Researcher: A tyrosine on a strand, with leucines nearby, marks this site on the DNA-binding response regulator ColR from Gammaproteobacteria. The target sequence, possibly a single domain, is: MQVADLVYDLDTLEVTREGRMLKLNPVGLKLLAVLMQKSPHVLRREILEEALWGDDCPDSDSLRSHVHQLRQVIDKPFGKPLLQTVHGVGYRLAEGRDGV

The starting minibinder, 66 residues long, is: GLPYWRRVLELLKEYAKMAKDKLIKHEFLLQAASVEEAEKKGERRAERYVRRNRKRIERLIRAFRQ

Co-folded model of the target and the binder:
Amino acid sequence: MQVADLVYDLDTLEVTREGRMLKLNPVGLKLLAVLMQKSPHVLRREILEEALWGDDCPDSDSLRSHVHQLRQVIDKPFGKPLLQTVHGVGYRLAEGRDGV
Amino acid sequence: GLPYWRRVLELLKEYAKMAKDKLIKHEFLLQAASVEEAEKKGERRAERYVRRNRKRIERLIRAFRQ
């Protein structure tokens, strides 16, 4: 799977951006995979929570915490963010303003 | 013998190798990685993960065998 310069190899679970291998835990890998599969669509919180935890969703802050952790890995070290919060709606993985 | 969570982990890895569909293979790999991540925190954590996710794992195996 690929969104912009972010590549996720489904066979190896390896994630790279700008040729750099990124370390993600299994929850982060699942979150990223779901966002990439539906890119550039906005996914609502309940859809993401069900994908990650099914019926055993922890407290409401768990998704936000994992989105923050994912952003620290895939976006913060790079110049162009891909993980977008759509306030009141959910999250999306997509290229930003250059697609105006 | 081997504890239950270990037998499940080995099974997940075996099915990942046999799976031809990329998404099914990915789900097996991801479940195996989840068990291994829990194991880093102790065998009780690995056992807990496998027990809590038993139905999801069984559903994945059933879908693969069909």
């Amino acid at each position: 799977m690929q969104v912009a310069d972010l590549v996720y190899d489904l066979d190896t679970l390896e994630v790279t951006r700008e040729g750099r291998m990124l370390k993600l835990n299994p929850v982060g890998l699942k979150l990223l995979a779901v966002l990439m599969q539906k890119s550039p669509h906005v996914l609502r919180r309940e859809i993401l929570e069900e994908a990650l935890w099914g019926d055993d969703c922890p407290d409401s802050d768990s998704l936000r915490s994992h989105v923050h952790q994912l952003r620290q890995v895939i976006d913060k070290p790079f110049g162009k963010p891909l993980l977008q919060t759509v306030h009141g709606v959910g999250y999306r993985l997509a290229e930003g303003r250059d697609g105006v | 013998g081997l504890p239950y969570w270990r037998r499940v982990l080995e099974l997940l890895k075996e099915y990942a190798k046999m799976a031809k569909d990329k998404l099914i293979k990915h789900e097996f790999l991801l479940q195996a990685a989840s068990v291994e991540e829990a194991e880093k925190k102790g065998e009780r954590r690995a056992e807990r993960y496998v027990r809590r996710n038993r139905k999801r794992i069984e559903r994945l195996i059933r879908a693969f065998r069909q």

Modeller: The structures and binding outcomes are all predictions, with no measurements behind them. The binder meets the target mainly through its second helix. Each step is compared with the reference, the best design so far.

Researcher: Binder K22 grazes target D11, and binder A33 grazes target L13 and P26. How would K22I with A33S fare?

Modeller: Likely far worse than the reference, with no reliable pose. Losing a charge near an aspartate or putting a hydroxyl beside nonpolar residues could each be responsible.

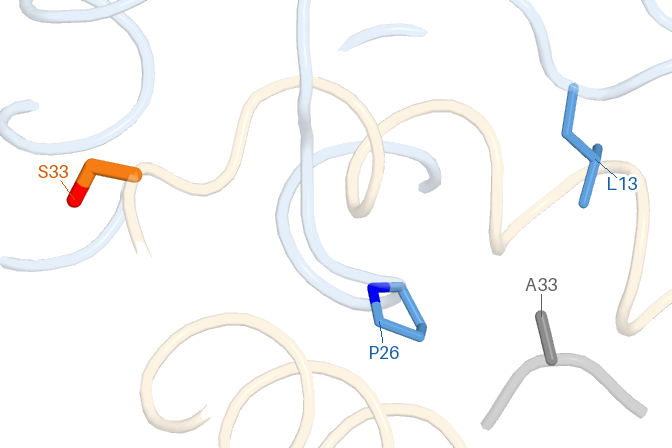
A33S overlaid on the reference pose near target L13 and P26, with the old side chain gray, the new one orange and target residues blue. Only one of the repeated predictions is pictured each time, with dashes for its possible hydrogen bonds; the text counts only contacts that most of the models share.

Researcher: Binder E37 rests against target P26. What is the effect of E37D together with A33T?

Modeller: Neutral, as predicted. T33 packs against target L13, and D37 still reaches the proline. A hydroxyl at 33 therefore seems tolerable, at least with threonine's methyl alongside.

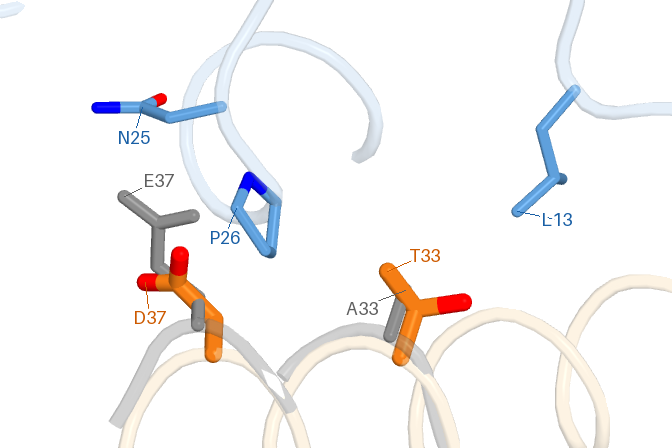
A33T and E37D with target L13, N25 and P26.

Researcher: Would K22R with E37D, again at the contacts with target D11 and P26, bind weaker or stronger?

Modeller: Probably neither. R22 brushes target L10, and D37 stays on the proline. Both substitutions preserve charge, which may be why little changes.

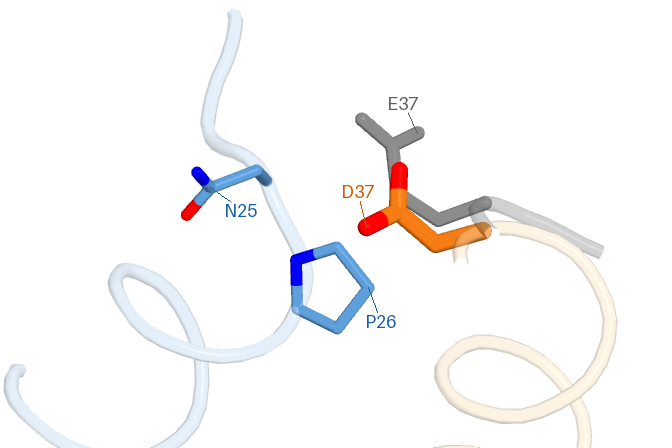
E37D with target N25 and P26.

Researcher: Binder H26 hydrogen-bonds to that tyrosine, target Y8, and packs against it and target L10. Would H26R with K22E be an upgrade?

Modeller: No, a large predicted downgrade, leaving no dependable pose. Arginine may not fit where the compact ring sits, and glutamate may repel target D11. The two effects cannot be separated.

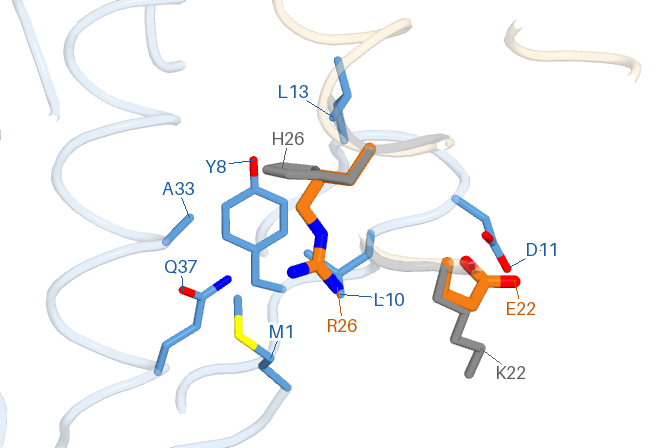
H26R and K22E overlaid on the reference pose near target Y8, L10 and D11.

Researcher: Binder L29 lies against target D11 and L13, while binder S34 skims target P26. Does L29F with S34A make a stronger partner?

Modeller: No, a much weaker one is predicted, and its placement is uncertain. Phenylalanine may be too bulky there, though the lost serine could also matter.

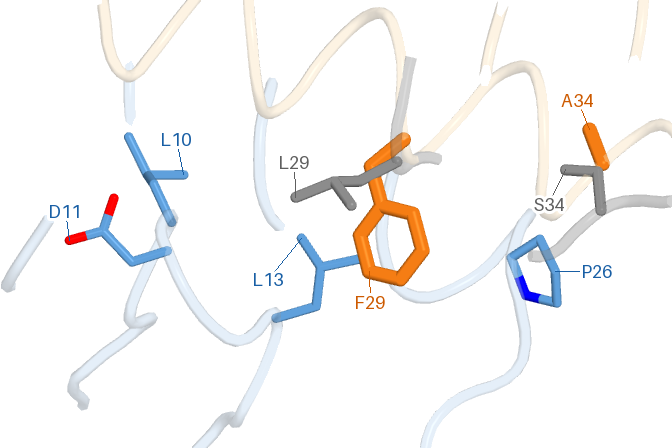
L29F and S34A with target L10, D11, L13 and P26.

Researcher: On the binder's third helix, R52 only just reaches target D56. How would R52M fare?

Modeller: Likely on par with the reference. Methionine makes the same glancing contact, so the charge seems to contribute little here.

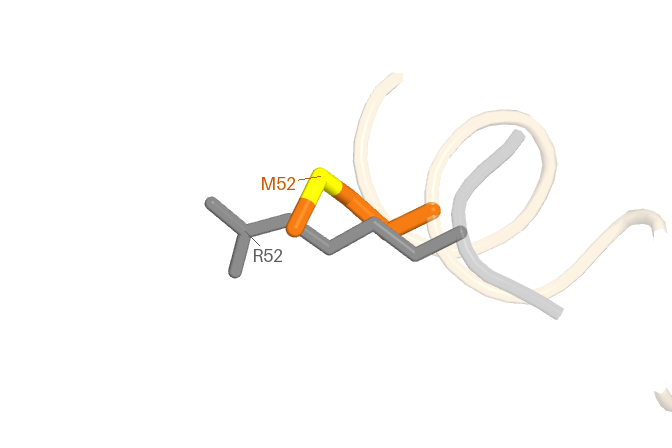
Close-up of R52M, with no target residue near enough to draw.

Researcher: Binder L30 nestles against target P26, L29 and K30. What is the effect of L30A, with K22N beside target D11?

Modeller: Strongly negative in the prediction, with no settled pose. Alanine would leave that nonpolar patch largely uncovered, although the lysine is lost too.

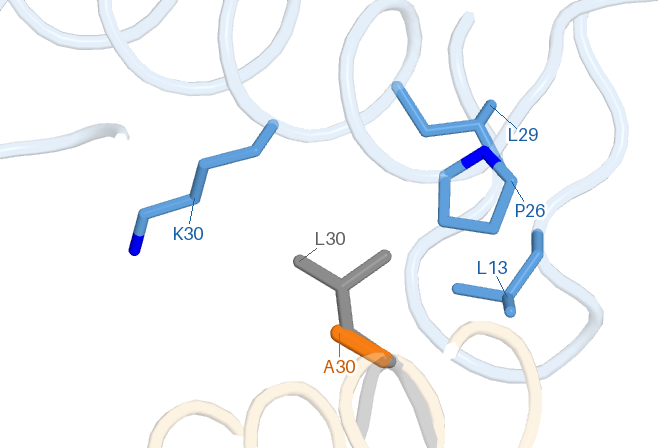
L30A overlaid on the reference pose near target P26, L29 and K30.

Researcher: Binder K25 brushes target D11, and binder R56 hydrogen-bonds to the backbone of target W53. Would K25R with R56Q bind weaker or stronger?

Modeller: Probably about equally. R25 gains a salt bridge to the aspartate, while Q56 loses the hydrogen bond and merely grazes the tryptophan. A gain and a loss may cancel.

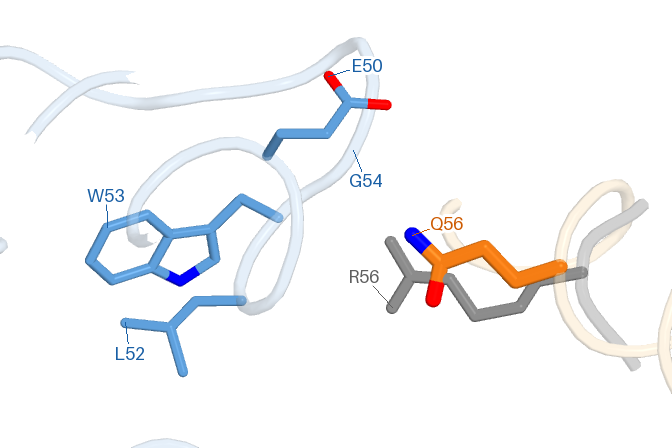
R56Q with target L52, W53 and G54.

Researcher: Suppose L30I goes in alone, where the leucine meets target P26, L29 and K30. Is that an upgrade?

Modeller: Yes, a predicted upgrade, and it becomes the reference. I30 packs against target L13 and L29. Isoleucine has the same volume but branches nearer the backbone, which plausibly fits between those leucines better.

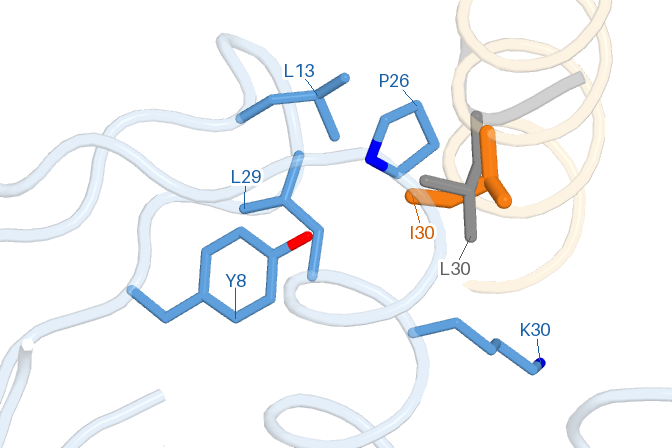
L30I with target L13, P26, L29 and K30.

Researcher: Binder L23 packs against target Q37, and binder E37 against target P26. Does L23V with E37R make a stronger partner?

Modeller: No, a much weaker one is expected, with no trustworthy pose. Valine may fall short of the glutamine, or the charge reversal at 37 may be unwelcome.

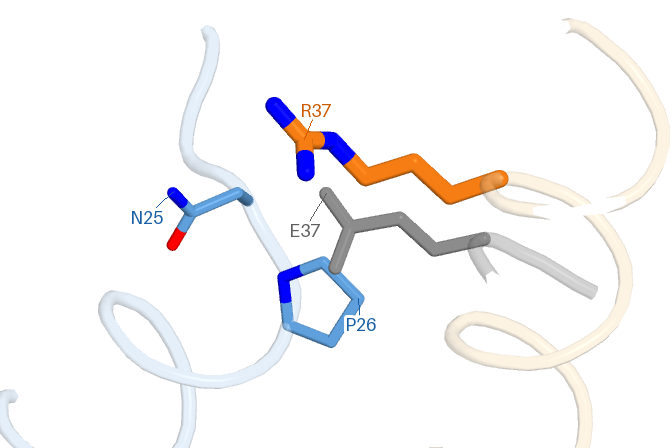
E37R with target N25 and P26.

Researcher: How would H26V fare, replacing the histidine that touches target Y8 and L10?

Modeller: Likely far worse than the reference, and the pose becomes unreliable. This lone substitution removes both the ring and the hydrogen bond, so at least one appears important.

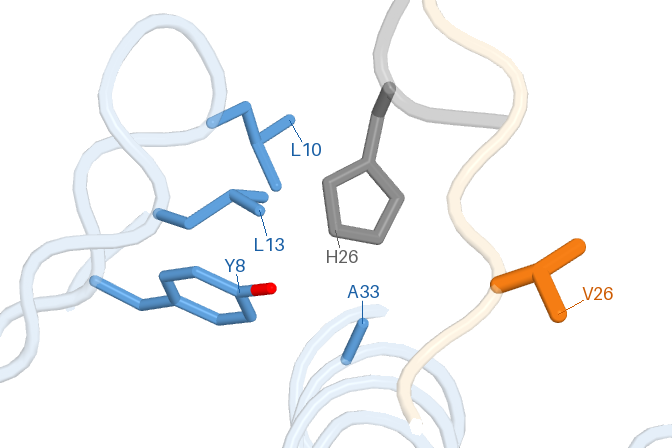
H26V overlaid on the reference pose near target Y8 and L10.

Researcher: What is the effect of H26L, at the same contact with target Y8 and L10?

Modeller: Strongly negative by prediction, again without a clear pose. Leucine is nearer histidine's size and suits helices, so nonpolar bulk apparently cannot replace a flat, hydrogen-bonding ring.

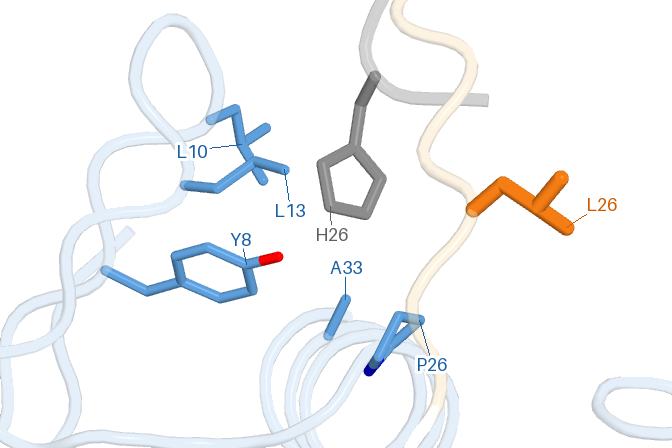
H26L overlaid on the reference pose near target Y8, L10 and L13.

Researcher: Binder L23 rests on target Q37, and binder K25 grazes target D11. Would L23F with K25R bind weaker or stronger?

Modeller: Stronger, most likely, and both enter the reference. F23 spans target L10 and Q37, and R25 forms the salt bridge with target D11. Broader packing and charge pairing could both help, but neither is isolated.

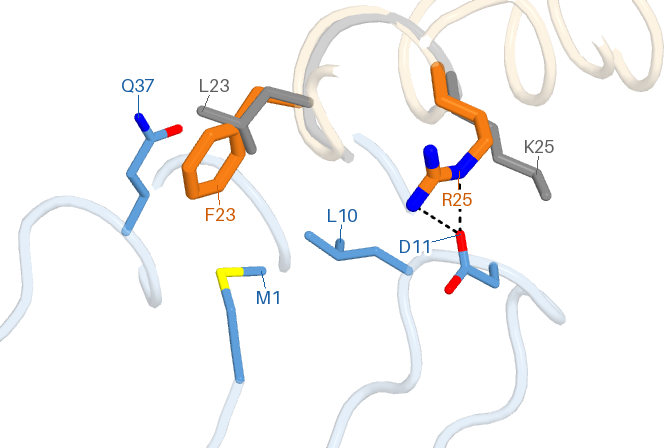
L23F and K25R with target L10, D11 and Q37.

Researcher: Binder K22 now packs against target L10, and F23 covers that leucine and target Q37. Would K22L with F23I be an upgrade?

Modeller: No, a steep predicted downgrade, with no convincing pose. Isoleucine may cover less than the ring does, and leucine drops the charge at 22.

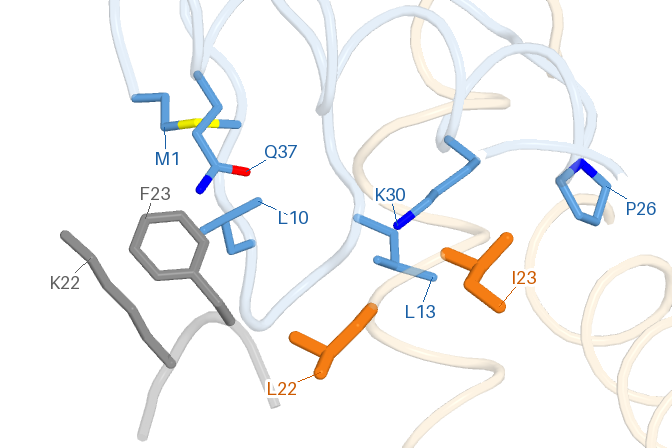
F23I and K22L overlaid on the reference pose near target L10 and Q37.

Researcher: Binder R25 pairs with target D11, and binder E37 touches target P26. Does R25Y with E37D make a stronger partner?

Modeller: No, a far weaker one in the model. Y25 packs against target D11 and hydrogen-bonds to its backbone, while D37 keeps its contact. Since E37D appears in two neutral steps, the lost salt bridge is the likelier cause.

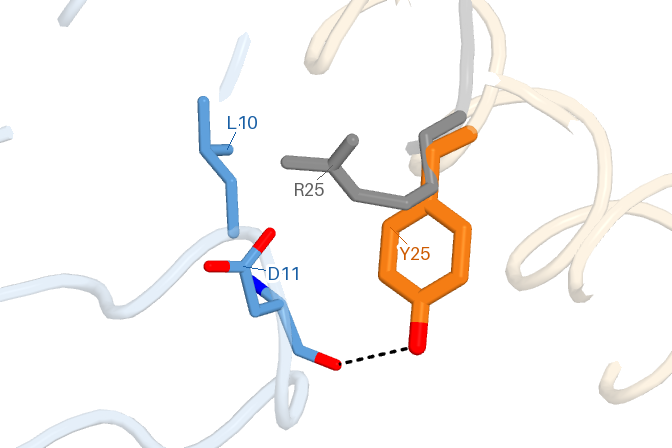
R25Y with target L10 and D11.

Researcher: Binder E27 forms a salt bridge with target K30, and binder L29 lies against target D11 and L13. How would E27P with L29F fare?

Modeller: Likely far worse than the reference, with no credible pose. Proline removes the charge and can disrupt the helix. L29F also appears in an earlier large loss, but never alone.

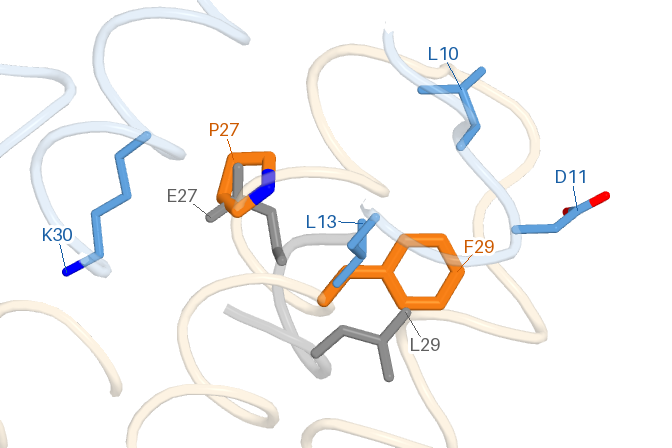
L29F and E27P with target D11, L13 and K30.

Researcher: Binder Q31 has no lasting contact with the target, and binder E37 sits against target P26. What is the effect of Q31F with E37D?

Modeller: Positive, as predicted, and both join the reference. F31 makes no consistent contact either, and D37 stays against the proline, so the contacts do not explain the gain.

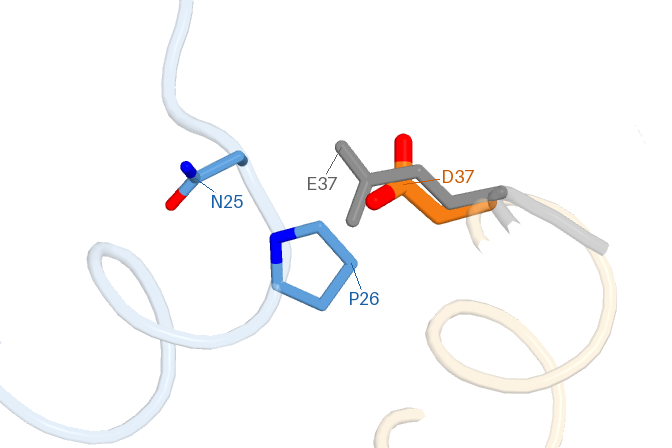
E37D beside target N25 and P26.

Researcher: Binder F23 touches target L10 and Q37, and binder H26 bonds to target Y8. Would F23V with H26E bind weaker or stronger?

Modeller: Much weaker, most likely, with no definite pose. Both rings around target L10 disappear. The result fits the other losses at 26, though valine could contribute.

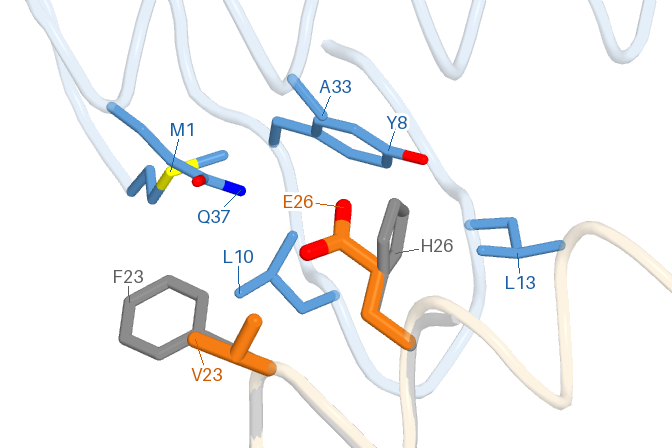
H26E and F23V overlaid on the reference pose near target Y8, L10 and Q37.

Researcher: Binder E27 pairs with target K30, and binder D37 rests on target P26. Would E27D with D37E be an upgrade?

Modeller: Yes, a predicted upgrade, and both are kept. D27 retains the salt bridge, and the restored E37 still meets the proline. The acids' lengths may suit the spacing better, but the unchanged contacts leave the reason open.

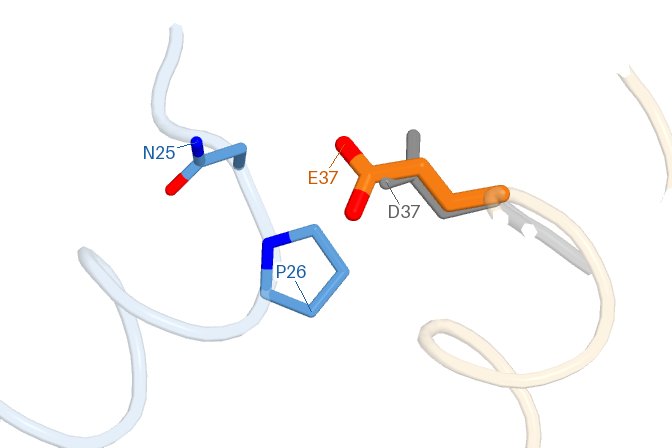
D37E with target N25 and P26.

Researcher: Which design is best overall?

Modeller: That one, carrying L23F, K25R, E27D, L30I and Q31F. It is predicted to bind far better than the start, with a confidently modelled interface. Its sequence is: GLPYWRRVLELLKEYAKMAKDKFIRHDFLIFAASVEEAEKKGERRAERYVRRNRKRIERLIRAFRQ

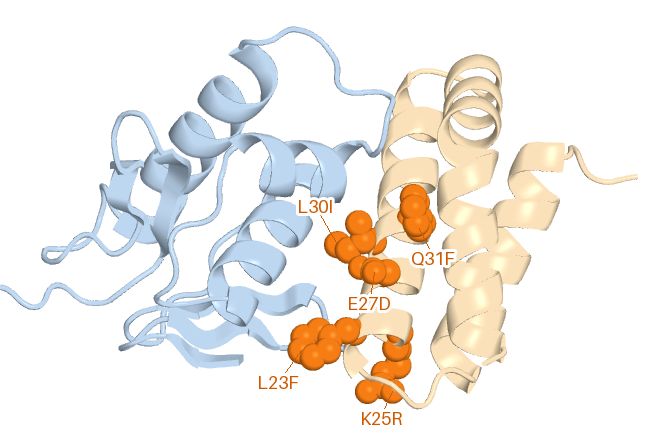
The final complex, with the target pale blue, the binder pale orange and side chains that differ from the start as orange spheres.

Researcher: What does this target want from a binder?

Modeller: The predictions favor an intact second helix with H26 hydrogen-bonded to target Y8. Nonpolar packing surrounds it: binder F23 on target L10 and Q37, binder L29 on target L13, and binder I30 on target L29. They also favor complementary charges, with arginine at binder position 25 for target D11 and an acid at 27 for target K30. Binder A33 and E37 cover target P26, and threonine and aspartate, respectively, are tolerated there. The third helix adds contacts with target W53 and D56, though R52 seems replaceable.

The clearest thing to avoid is replacing H26. On evidence from paired substitutions only, the predictions also argue against losing positive charge at binder position 22 or 25, small side chains at 23 or 30, phenylalanine at 29, proline at 27 and arginine at 37.